Target sequence (a PilZ domain protein from Tsuneonella): MADERSEQRHPLDVWGYYRTSSGGKREVPIKDLSETGCRFYDKFSSLLPDMQISLRIETLGPFPATVRWQEDGYVGVEFEHRLYGPTFDHIRLRLSRQST

Starting nanobody sequence: QVQLQESGGGLVQAGGSLRLSCAASGTISSSDAMGWYRQAPGKEREFVATIFRSGSTYYADSVKGRFTISRDNAKNTVYLQMNSLKPEDTAVYYCAVGSFLRSPRRGEYDYWGQGTQVTVSS

Modelled complex:
């Protein structure tokens, strides 16, 4: 049941889960989050610009999003609608603390 | 509006080091990324490194292990520590700021500095 990769998680890690229109599902670490979009790492990603996905960020969402770029597994997506709220703000704070 | 001012360029011998700084004035949106690009004479502008507000970094292969990008979010300042410099690192180095919704490698950032010359002699 426990994933070997779970030993690399930190308490401040933020995880996302996206689904493509073709039904592909992936769990990915979130690297940046704003009101208008998200950047995450997707090893061996097949995501391409202009693809539509739905993205759940921890317990939030899923949110409809459009892929804007993918380079070396890093993916930038833009949300269809701006996100906001206390839980969203807390997640963004966790992300900035990860890097200190 | 965001204005960018680079400093720290100059002439250095191969194997040496330089540290570039770029201070951004004005308000950067919550979606910011700060990066360095360079352009040698007769060549297209090339990606060097990007650092995101979260502290996450992304480097061109040609500089990995030699260059380190960092930022001070309180000062809206990005730095590029360049070690083990080579003559092929000679270029004008540009600071850029924008949204992480845009491709780092293609340099689609909104705001650009005027550039600082780095010259590495053999």
């Amino acid at each position: 049941m426990a994933d070997e990769r779970s030993e690399q998680r930190h308490p401040l890690d933020v995880w996302g889960y996206y689904r493509t229109s073709s039904g592909g599902k992936r769990e990915v670490p979130i690297k940046d989050l704003s009101e208008t979009g998200c950047r995450f790492y997707d090893k061996f990603s097949s995501l391409l610009p202009d693809m539509q996905i739905s993205l759940r960020i921890e317990t939030l969402g899923p949110f409809p999003a459009t892929v804007r770029w993918q380079e070396d597994g890093y993916v930038g997506v833009e949300f269809e609608h701006r996100l906001y709220g206390p839980t969203f703000d807390h997640i963004r704070l966790r992300l900035s603390r990860q890097s200190t | 509006q965001v204005q960018l001012q680079e400093s720290g360029g100059g002439l250095v011998q191969a194997g040496g080091s330089l540290r570039l700084s770029c201070a951004a004035s004005g308000t950067i949106s919550s979606s910011d990324a700060m990066g360095w690009y360079r352009q040698a004479p007769g060549k297209e502008r090339e990606f060097v490194a990007t650092i995101f507000r979260s502290g996450s970094t992304y480097y061109a292969d040609s500089v990995k292990g030699r260059f380190t990008i960092s930022r001070d979010n309180a000062k809206n300042t990005v730095y590029l520590q360049m070690n083990s410099l080579k003559p092929e690192d000679t270029a004008v180095y540009y600071c850029a700021v924008g949204s992480f919704l845009r491709s780092p490698r293609r340099g689609e950032y909104d705001y650009w500095g005027q550039g600082t010359q780095v010259t590495v002699s053999s």

The site is mostly beta strand. It includes the target's Asp32 to Arg39 stretch, along with Trp69 and the acidic Glu71, Asp72 and Glu78. From the binder's CDR2, Phe52 and Ser56 meet target Arg39, Ser54 hydrogen-bonds to target Asp32 and Ser99, and Tyr58 lies against target Glu71 and Asp72. CDR3, from Phe100 to Arg105, covers the rest. Numbering runs sequentially along each chain, not by an antibody scheme. All structures and binding outcomes here are computed predictions, not measurements. Each step mutates the best design so far, called the reference.

Step 1 changes phenylalanine 100 to valine and arginine 106 to threonine, both in CDR3, and comes out far behind in the prediction. In the reference, Phe100 spreads over target Asp32 to Ser34 and Gly37 to Arg39, while Arg106 only grazes target Arg68 and Trp69. The variant cannot be placed reliably, so its contacts are unknown. Valine may be too short for that patch, though the two mutations are not separated. Neither is kept.

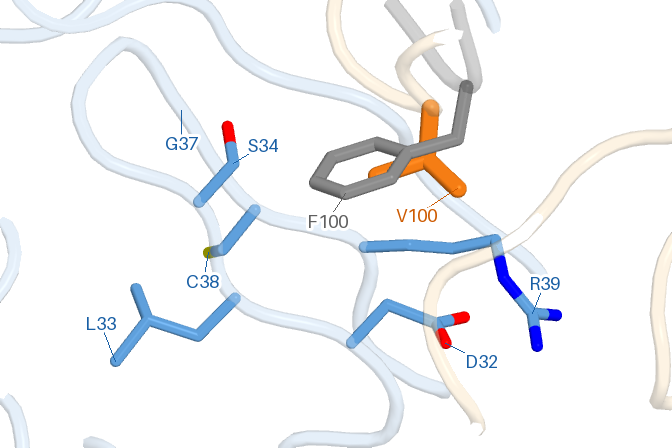
Phenylalanine 100 to valine, with the old side chain gray, the new one orange, and target Asp32 to Ser34 and Gly37 to Arg39 blue. Dashes in these pictures mark polar contacts in a single prediction; a bond that most other predictions lack is treated as absent in the text.

Step 2 takes phenylalanine 52 to tyrosine and tyrosine 58 to aspartate in CDR2, plus arginine 102 to glycine in CDR3. Predicted affinity is about unchanged, and the reference stays. Tyr52 touches target Asp32 as well as Arg39, but Asp58 gives up the contacts with target Glu71 and Asp72, and binder Leu101 and Arg105 lose some of theirs. Gains and losses may cancel. Gly102 keeps the hydrogen bond to target Trp69, which uses the backbone and so needs no side chain.

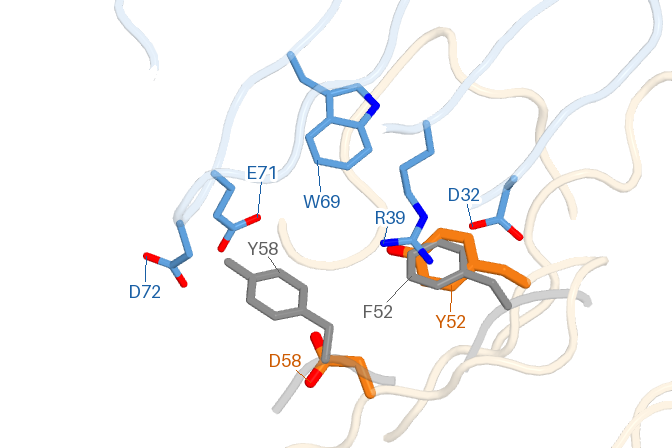
Phenylalanine 52 to tyrosine and tyrosine 58 to aspartate, with target Asp32, Arg39, Trp69, Glu71 and Asp72.

In step 3, phenylalanine 52 to arginine and arginine 102 to phenylalanine have a strongly negative predicted effect and are dropped. No trustworthy complex emerges. Phe52 rests against target Arg39, so an arginine there would plausibly bring two positive charges together. Position 102 bonds through its backbone, which makes it the less obvious suspect.

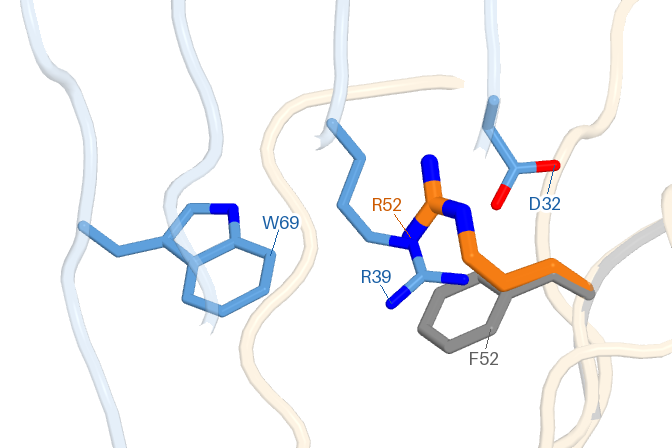
Phenylalanine 52 to arginine, laid onto the earlier design's pose, with target Asp32, Arg39 and Trp69.

Step 4 pairs serine 30 to tryptophan in CDR1 with serine 103 to aspartate in CDR3. Predicted affinity decreases sharply, with no dependable binding mode, and both are discarded. Ser30 has no stable contact, whereas Ser103 sits against target Trp69 and hydrogen-bonds to Glu71. Aspartate would replace a hydrogen-bond donor with a negative charge beside that glutamate, a likely source of repulsion.

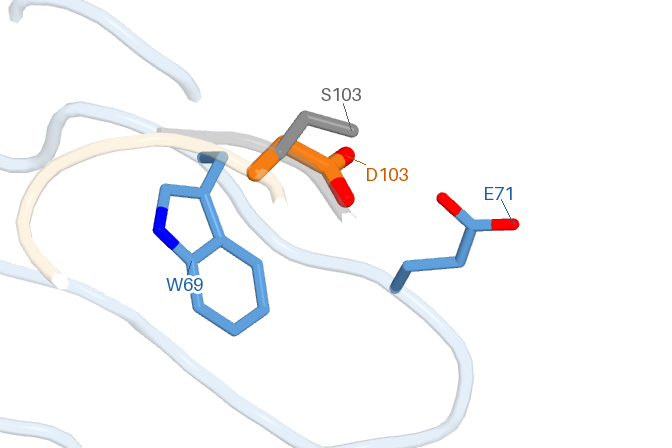
Serine 103 to aspartate, with target Trp69 and Glu71.

Step 5, serine 54 to histidine in CDR2 with leucine 101 to serine in CDR3, comes out behind in the prediction and is not kept. Its placement is uncertain, so only the old contacts offer clues. Histidine may be too bulky where Ser54 hydrogen-bonds to target Asp32, and serine would remove most of the nonpolar surface that Leu101 lays against target Thr36, Gly37 and Glu78.

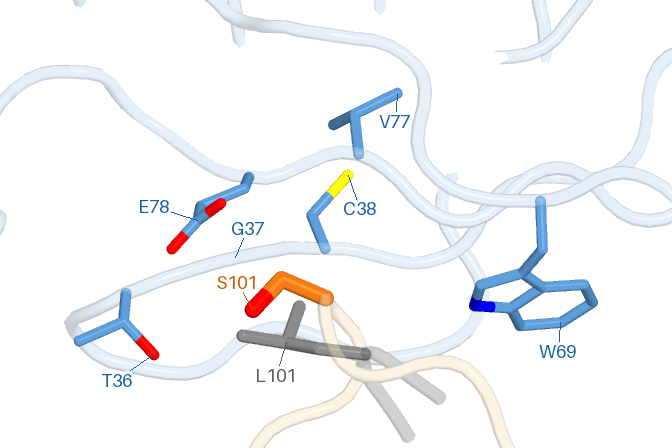
Leucine 101 to serine, with target Thr36, Gly37, Cys38, Trp69, Val77 and Glu78.

Step 6 combines tyrosine 58 to phenylalanine, leucine 101 to asparagine and proline 104 to valine. The predicted effect is strongly negative, and the reference stands. With no reliable structure, any of them could be responsible. Phenylalanine lacks the hydroxyl that Tyr58 offers target Asp72, asparagine makes position 101 polar, and valine removes a proline ring that touches target Trp69 and probably stiffens CDR3.

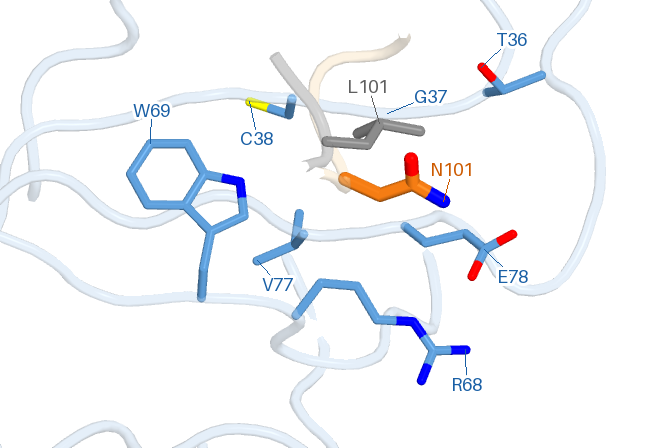
Leucine 101 to asparagine, with target Thr36 to Cys38, Arg68, Trp69, Val77 and Glu78.

With serine 54 to alanine and arginine 105 to threonine, step 7 decreases predicted affinity and is set aside. Alanine cannot make Ser54's side-chain hydrogen bond to target Asp32, and threonine cannot replace the salt bridge from Arg105 to target Asp72. Losing partners for these acids is a reasonable explanation, but the modelled complex is too uncertain to confirm it.

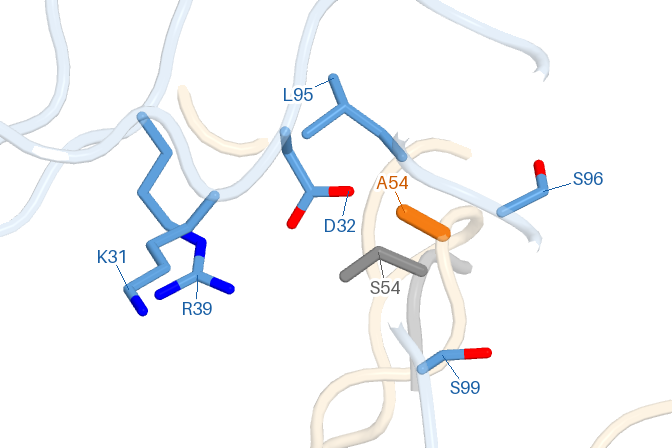
Serine 54 to alanine, with target Lys31, Asp32, Arg39, Leu95, Ser96 and Ser99.

Step 8 changes serine 31 to phenylalanine in CDR1, and phenylalanine 52 to tryptophan and arginine 53 to methionine in CDR2. It comes out ahead in the prediction and becomes the reference. Trp52 keeps the contact with target Arg39 and also reaches target Trp69. An indole is a good partner for arginine, and its larger face can span both residues. Neither Phe31 nor Met53 holds a stable contact, and Arg53 only brushed target Asp32. Tryptophan is therefore the likeliest contributor, though it is not tested alone.

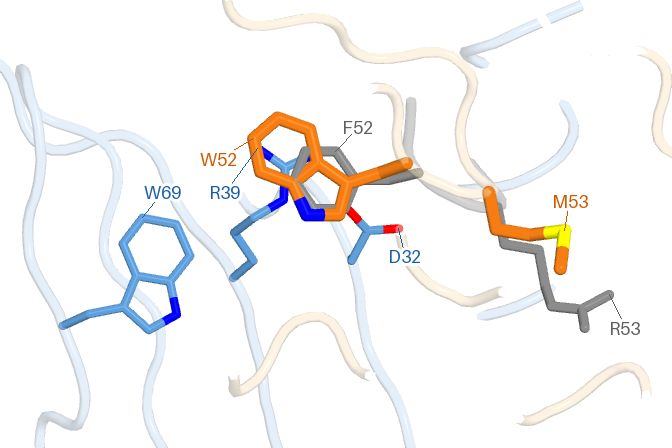
Phenylalanine 52 to tryptophan and arginine 53 to methionine, with target Asp32, Arg39 and Trp69.

Step 9 mutates the binder's serine 99 to asparagine and phenylalanine 100 to leucine. Predicted affinity increases, and both carry forward. Position 99 has no lasting contact before or after. Leu100 keeps the backbone bond to target Trp69 and still touches Asp32, Leu33, Ser34 and Cys38, but here misses Gly37 and Arg39. Meanwhile Trp52 gains contact with target Asp32, and Ser54 adds hydrogen bonds to target Lys31 and Asp32. Perhaps the smaller leucine lets CDR2 settle closer.

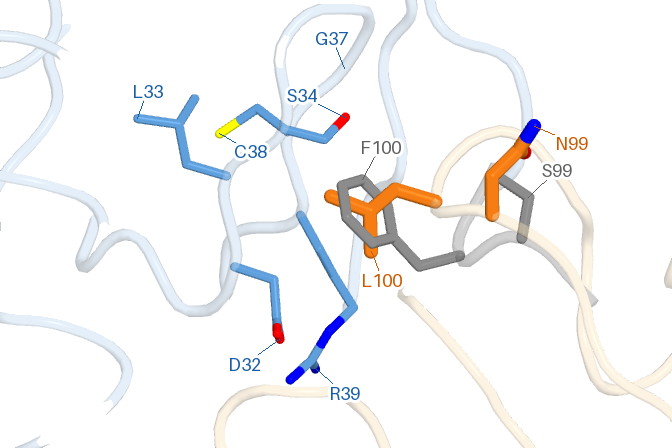
Phenylalanine 100 to leucine and serine 99 to asparagine, with target Asp32 to Ser34 and Gly37 to Arg39.

Step 10 tries tryptophan 52 to aspartate and leucine 100 to methionine. It falls far behind in the prediction, without a well-defined complex, and is dropped. Aspartate might seem a natural partner for target Arg39, but it sacrifices the broad ring contact and would sit near target Asp32. Methionine, more flexible than leucine, may add a cost of its own.

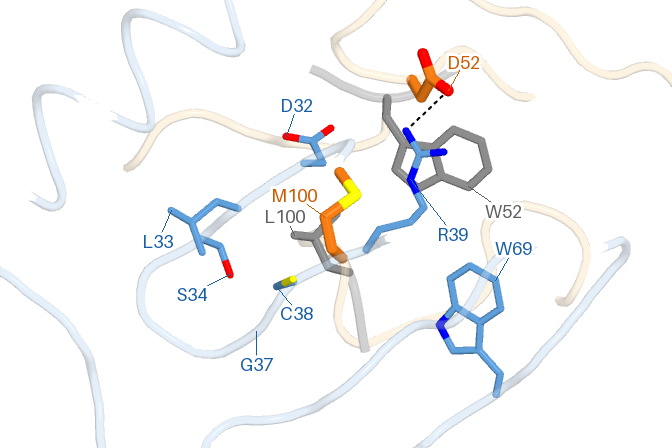
Leucine 100 to methionine and tryptophan 52 to aspartate, with target Asp32 to Ser34, Gly37 to Arg39 and Trp69.

In step 11, serine 103 to glutamate, arginine 105 to proline and arginine 106 to lysine greatly decrease predicted affinity, leaving the reference unchanged. The variant's position on the target is unresolved. As in step 4, an acid at 103 would face target Glu71. Proline could also disrupt Arg105's backbone hydrogen bond to that glutamate, since it has no amide hydrogen and restricts the chain. Arg106 has only a glancing contact to lose.

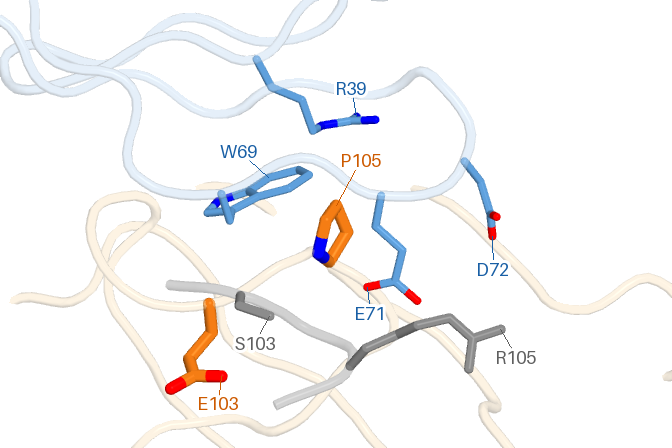
Serine 103 to glutamate and arginine 105 to proline, with target Arg39, Trp69, Glu71 and Asp72.

Step 12 takes leucine 100 to phenylalanine and leucine 101 to lysine. The predicted effect is strongly negative, and neither is retained. Phe100 recovers its original contacts, and Lys101 reaches target Arg68 and forms a salt bridge with Glu78, which Leu101 merely touched. However, Ser54 loses the hydrogen bonds gained in step 9, and Pro104 comes off target Glu71. That fits the idea that phenylalanine holds CDR2 away, although the contacts do not explain so large a drop. A new salt bridge does not guarantee a better design.

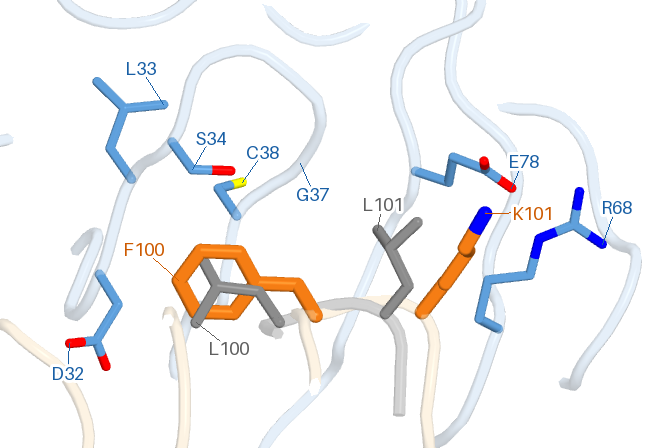
Leucine 100 to phenylalanine and leucine 101 to lysine, with target Asp32 to Ser34, Gly37, Cys38, Arg68 and Glu78.

Step 13 takes leucine 101 to tryptophan and arginine 102 to lysine. The predicted effect is positive, making this the reference. Where Leu101 touched only target Glu78, Trp101 lies against Arg68, Val77 and Glu78 and hydrogen-bonds to Thr36. A broad ring with a polar NH seems well suited to this mixed surface. Lys102 preserves the backbone bond to target Trp69, so the contacts point to the tryptophan without isolating it.

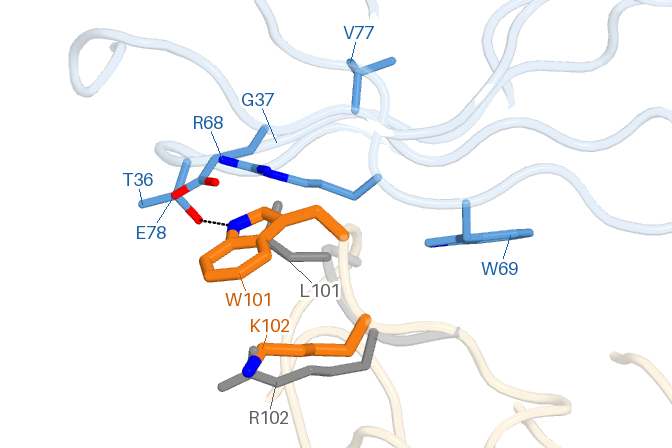
Leucine 101 to tryptophan and arginine 102 to lysine, with target Thr36, Gly37, Arg68, Trp69, Val77 and Glu78.

Step 14, leucine 100 to valine with arginine 106 to lysine, comes out far behind in the prediction and is discarded. No convincing placement is found. Valine branches close to the backbone and may fall short of the patch around target Leu33 and Cys38, echoing step 1. But Arg106 now hydrogen-bonds to the backbone of target Arg68, and lysine may not reproduce that geometry.

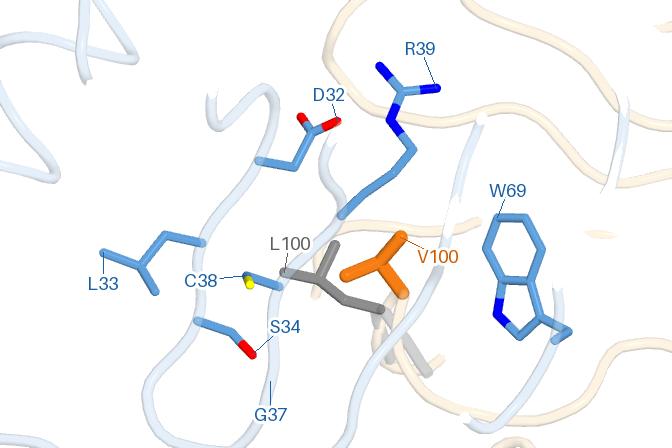
Leucine 100 to valine, with target Asp32 to Ser34, Gly37 to Arg39 and Trp69.

Step 15 changes the binder's aspartate 32 to glutamate in CDR1, tyrosine 58 to asparagine and leucine 100 to valine. Predicted affinity decreases steeply, the complex is again uncertain, and the reference holds. Every variant with Val100 fares poorly, though always alongside other mutations. Here those could disturb the hydrogen bonds from binder Asp32 to target Ser34 and from Tyr58 to target Asp72.

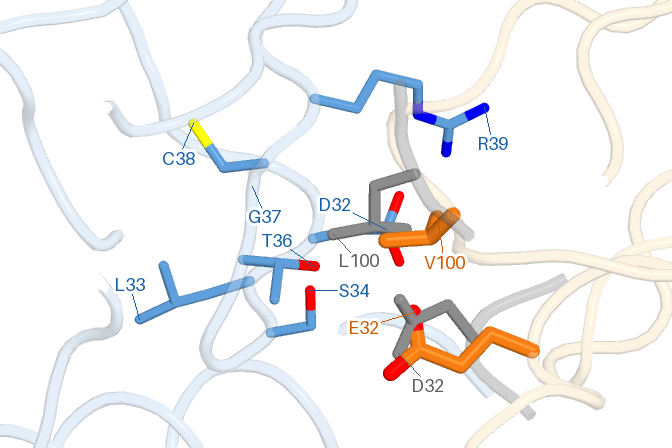
Leucine 100 to valine and binder aspartate 32 to glutamate, with target Asp32 to Ser34 and Thr36 to Arg39.

Step 16 combines the binder's aspartate 32 to serine, tryptophan 52 to arginine and tyrosine 58 to asparagine. The predicted effect is large and negative, and nothing is kept. There is no reliable structure to inspect, but as in step 3, arginine replaces an aromatic ring beside target Arg39, suggesting repulsion. The bonds to target Ser34 and Asp72 may suffer too.

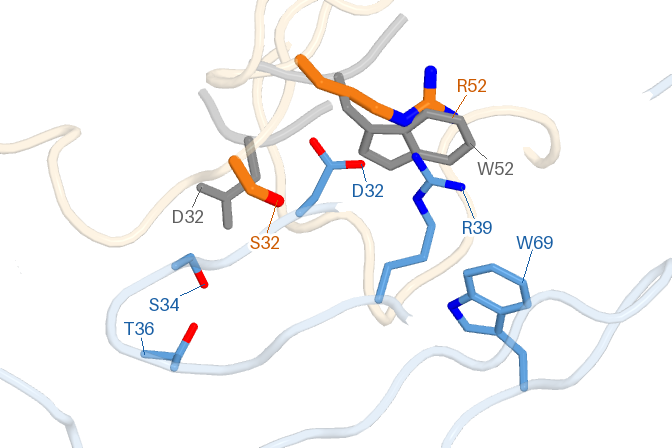
Tryptophan 52 to arginine and binder aspartate 32 to serine, with target Asp32, Ser34, Thr36, Arg39 and Trp69.

The best design overall comes from step 13 and carries Phe31, Trp52, Met53, Asn99, Leu100, Trp101 and Lys102. It comes out far ahead of the start in the prediction, with a confidently modelled interface.

Final sequence: QVQLQESGGGLVQAGGSLRLSCAASGTISSFDAMGWYRQAPGKEREFVATIWMSGSTYYADSVKGRFTISRDNAKNTVYLQMNSLKPEDTAVYYCAVGNLWKSPRRGEYDYWGQGTQVTVSS

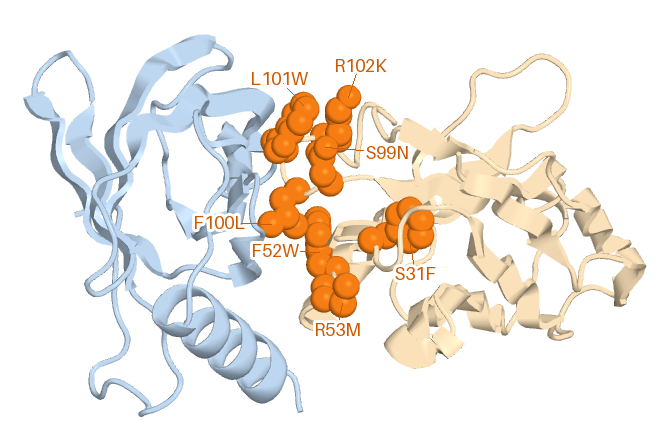
The whole final complex, with the target pale blue, the binder pale orange, and side chains that differ from the start as orange spheres.

Against this target, the predictions favor an interface carried by CDR2 and CDR3. Binder position 52 prefers an aromatic ring against target Arg39, with tryptophan also reaching Trp69. Position 100 does best with leucine over target Leu33 and Cys38, and 101 with tryptophan between target Thr36, Arg68 and Glu78. Around these, the favored designs keep small hydrogen-bonding serines at 54, 56 and 103, proline at 104, and the backbone bonds from 102 and 105 to target Trp69 and Glu71. The side chain at 102 appears to have some freedom.

The predictions disfavor a charge of either sign at 52, valine at 100, small polar residues or lysine at 101, and an acid at 103. Since every step changes several residues, treat these as patterns to test one mutation at a time.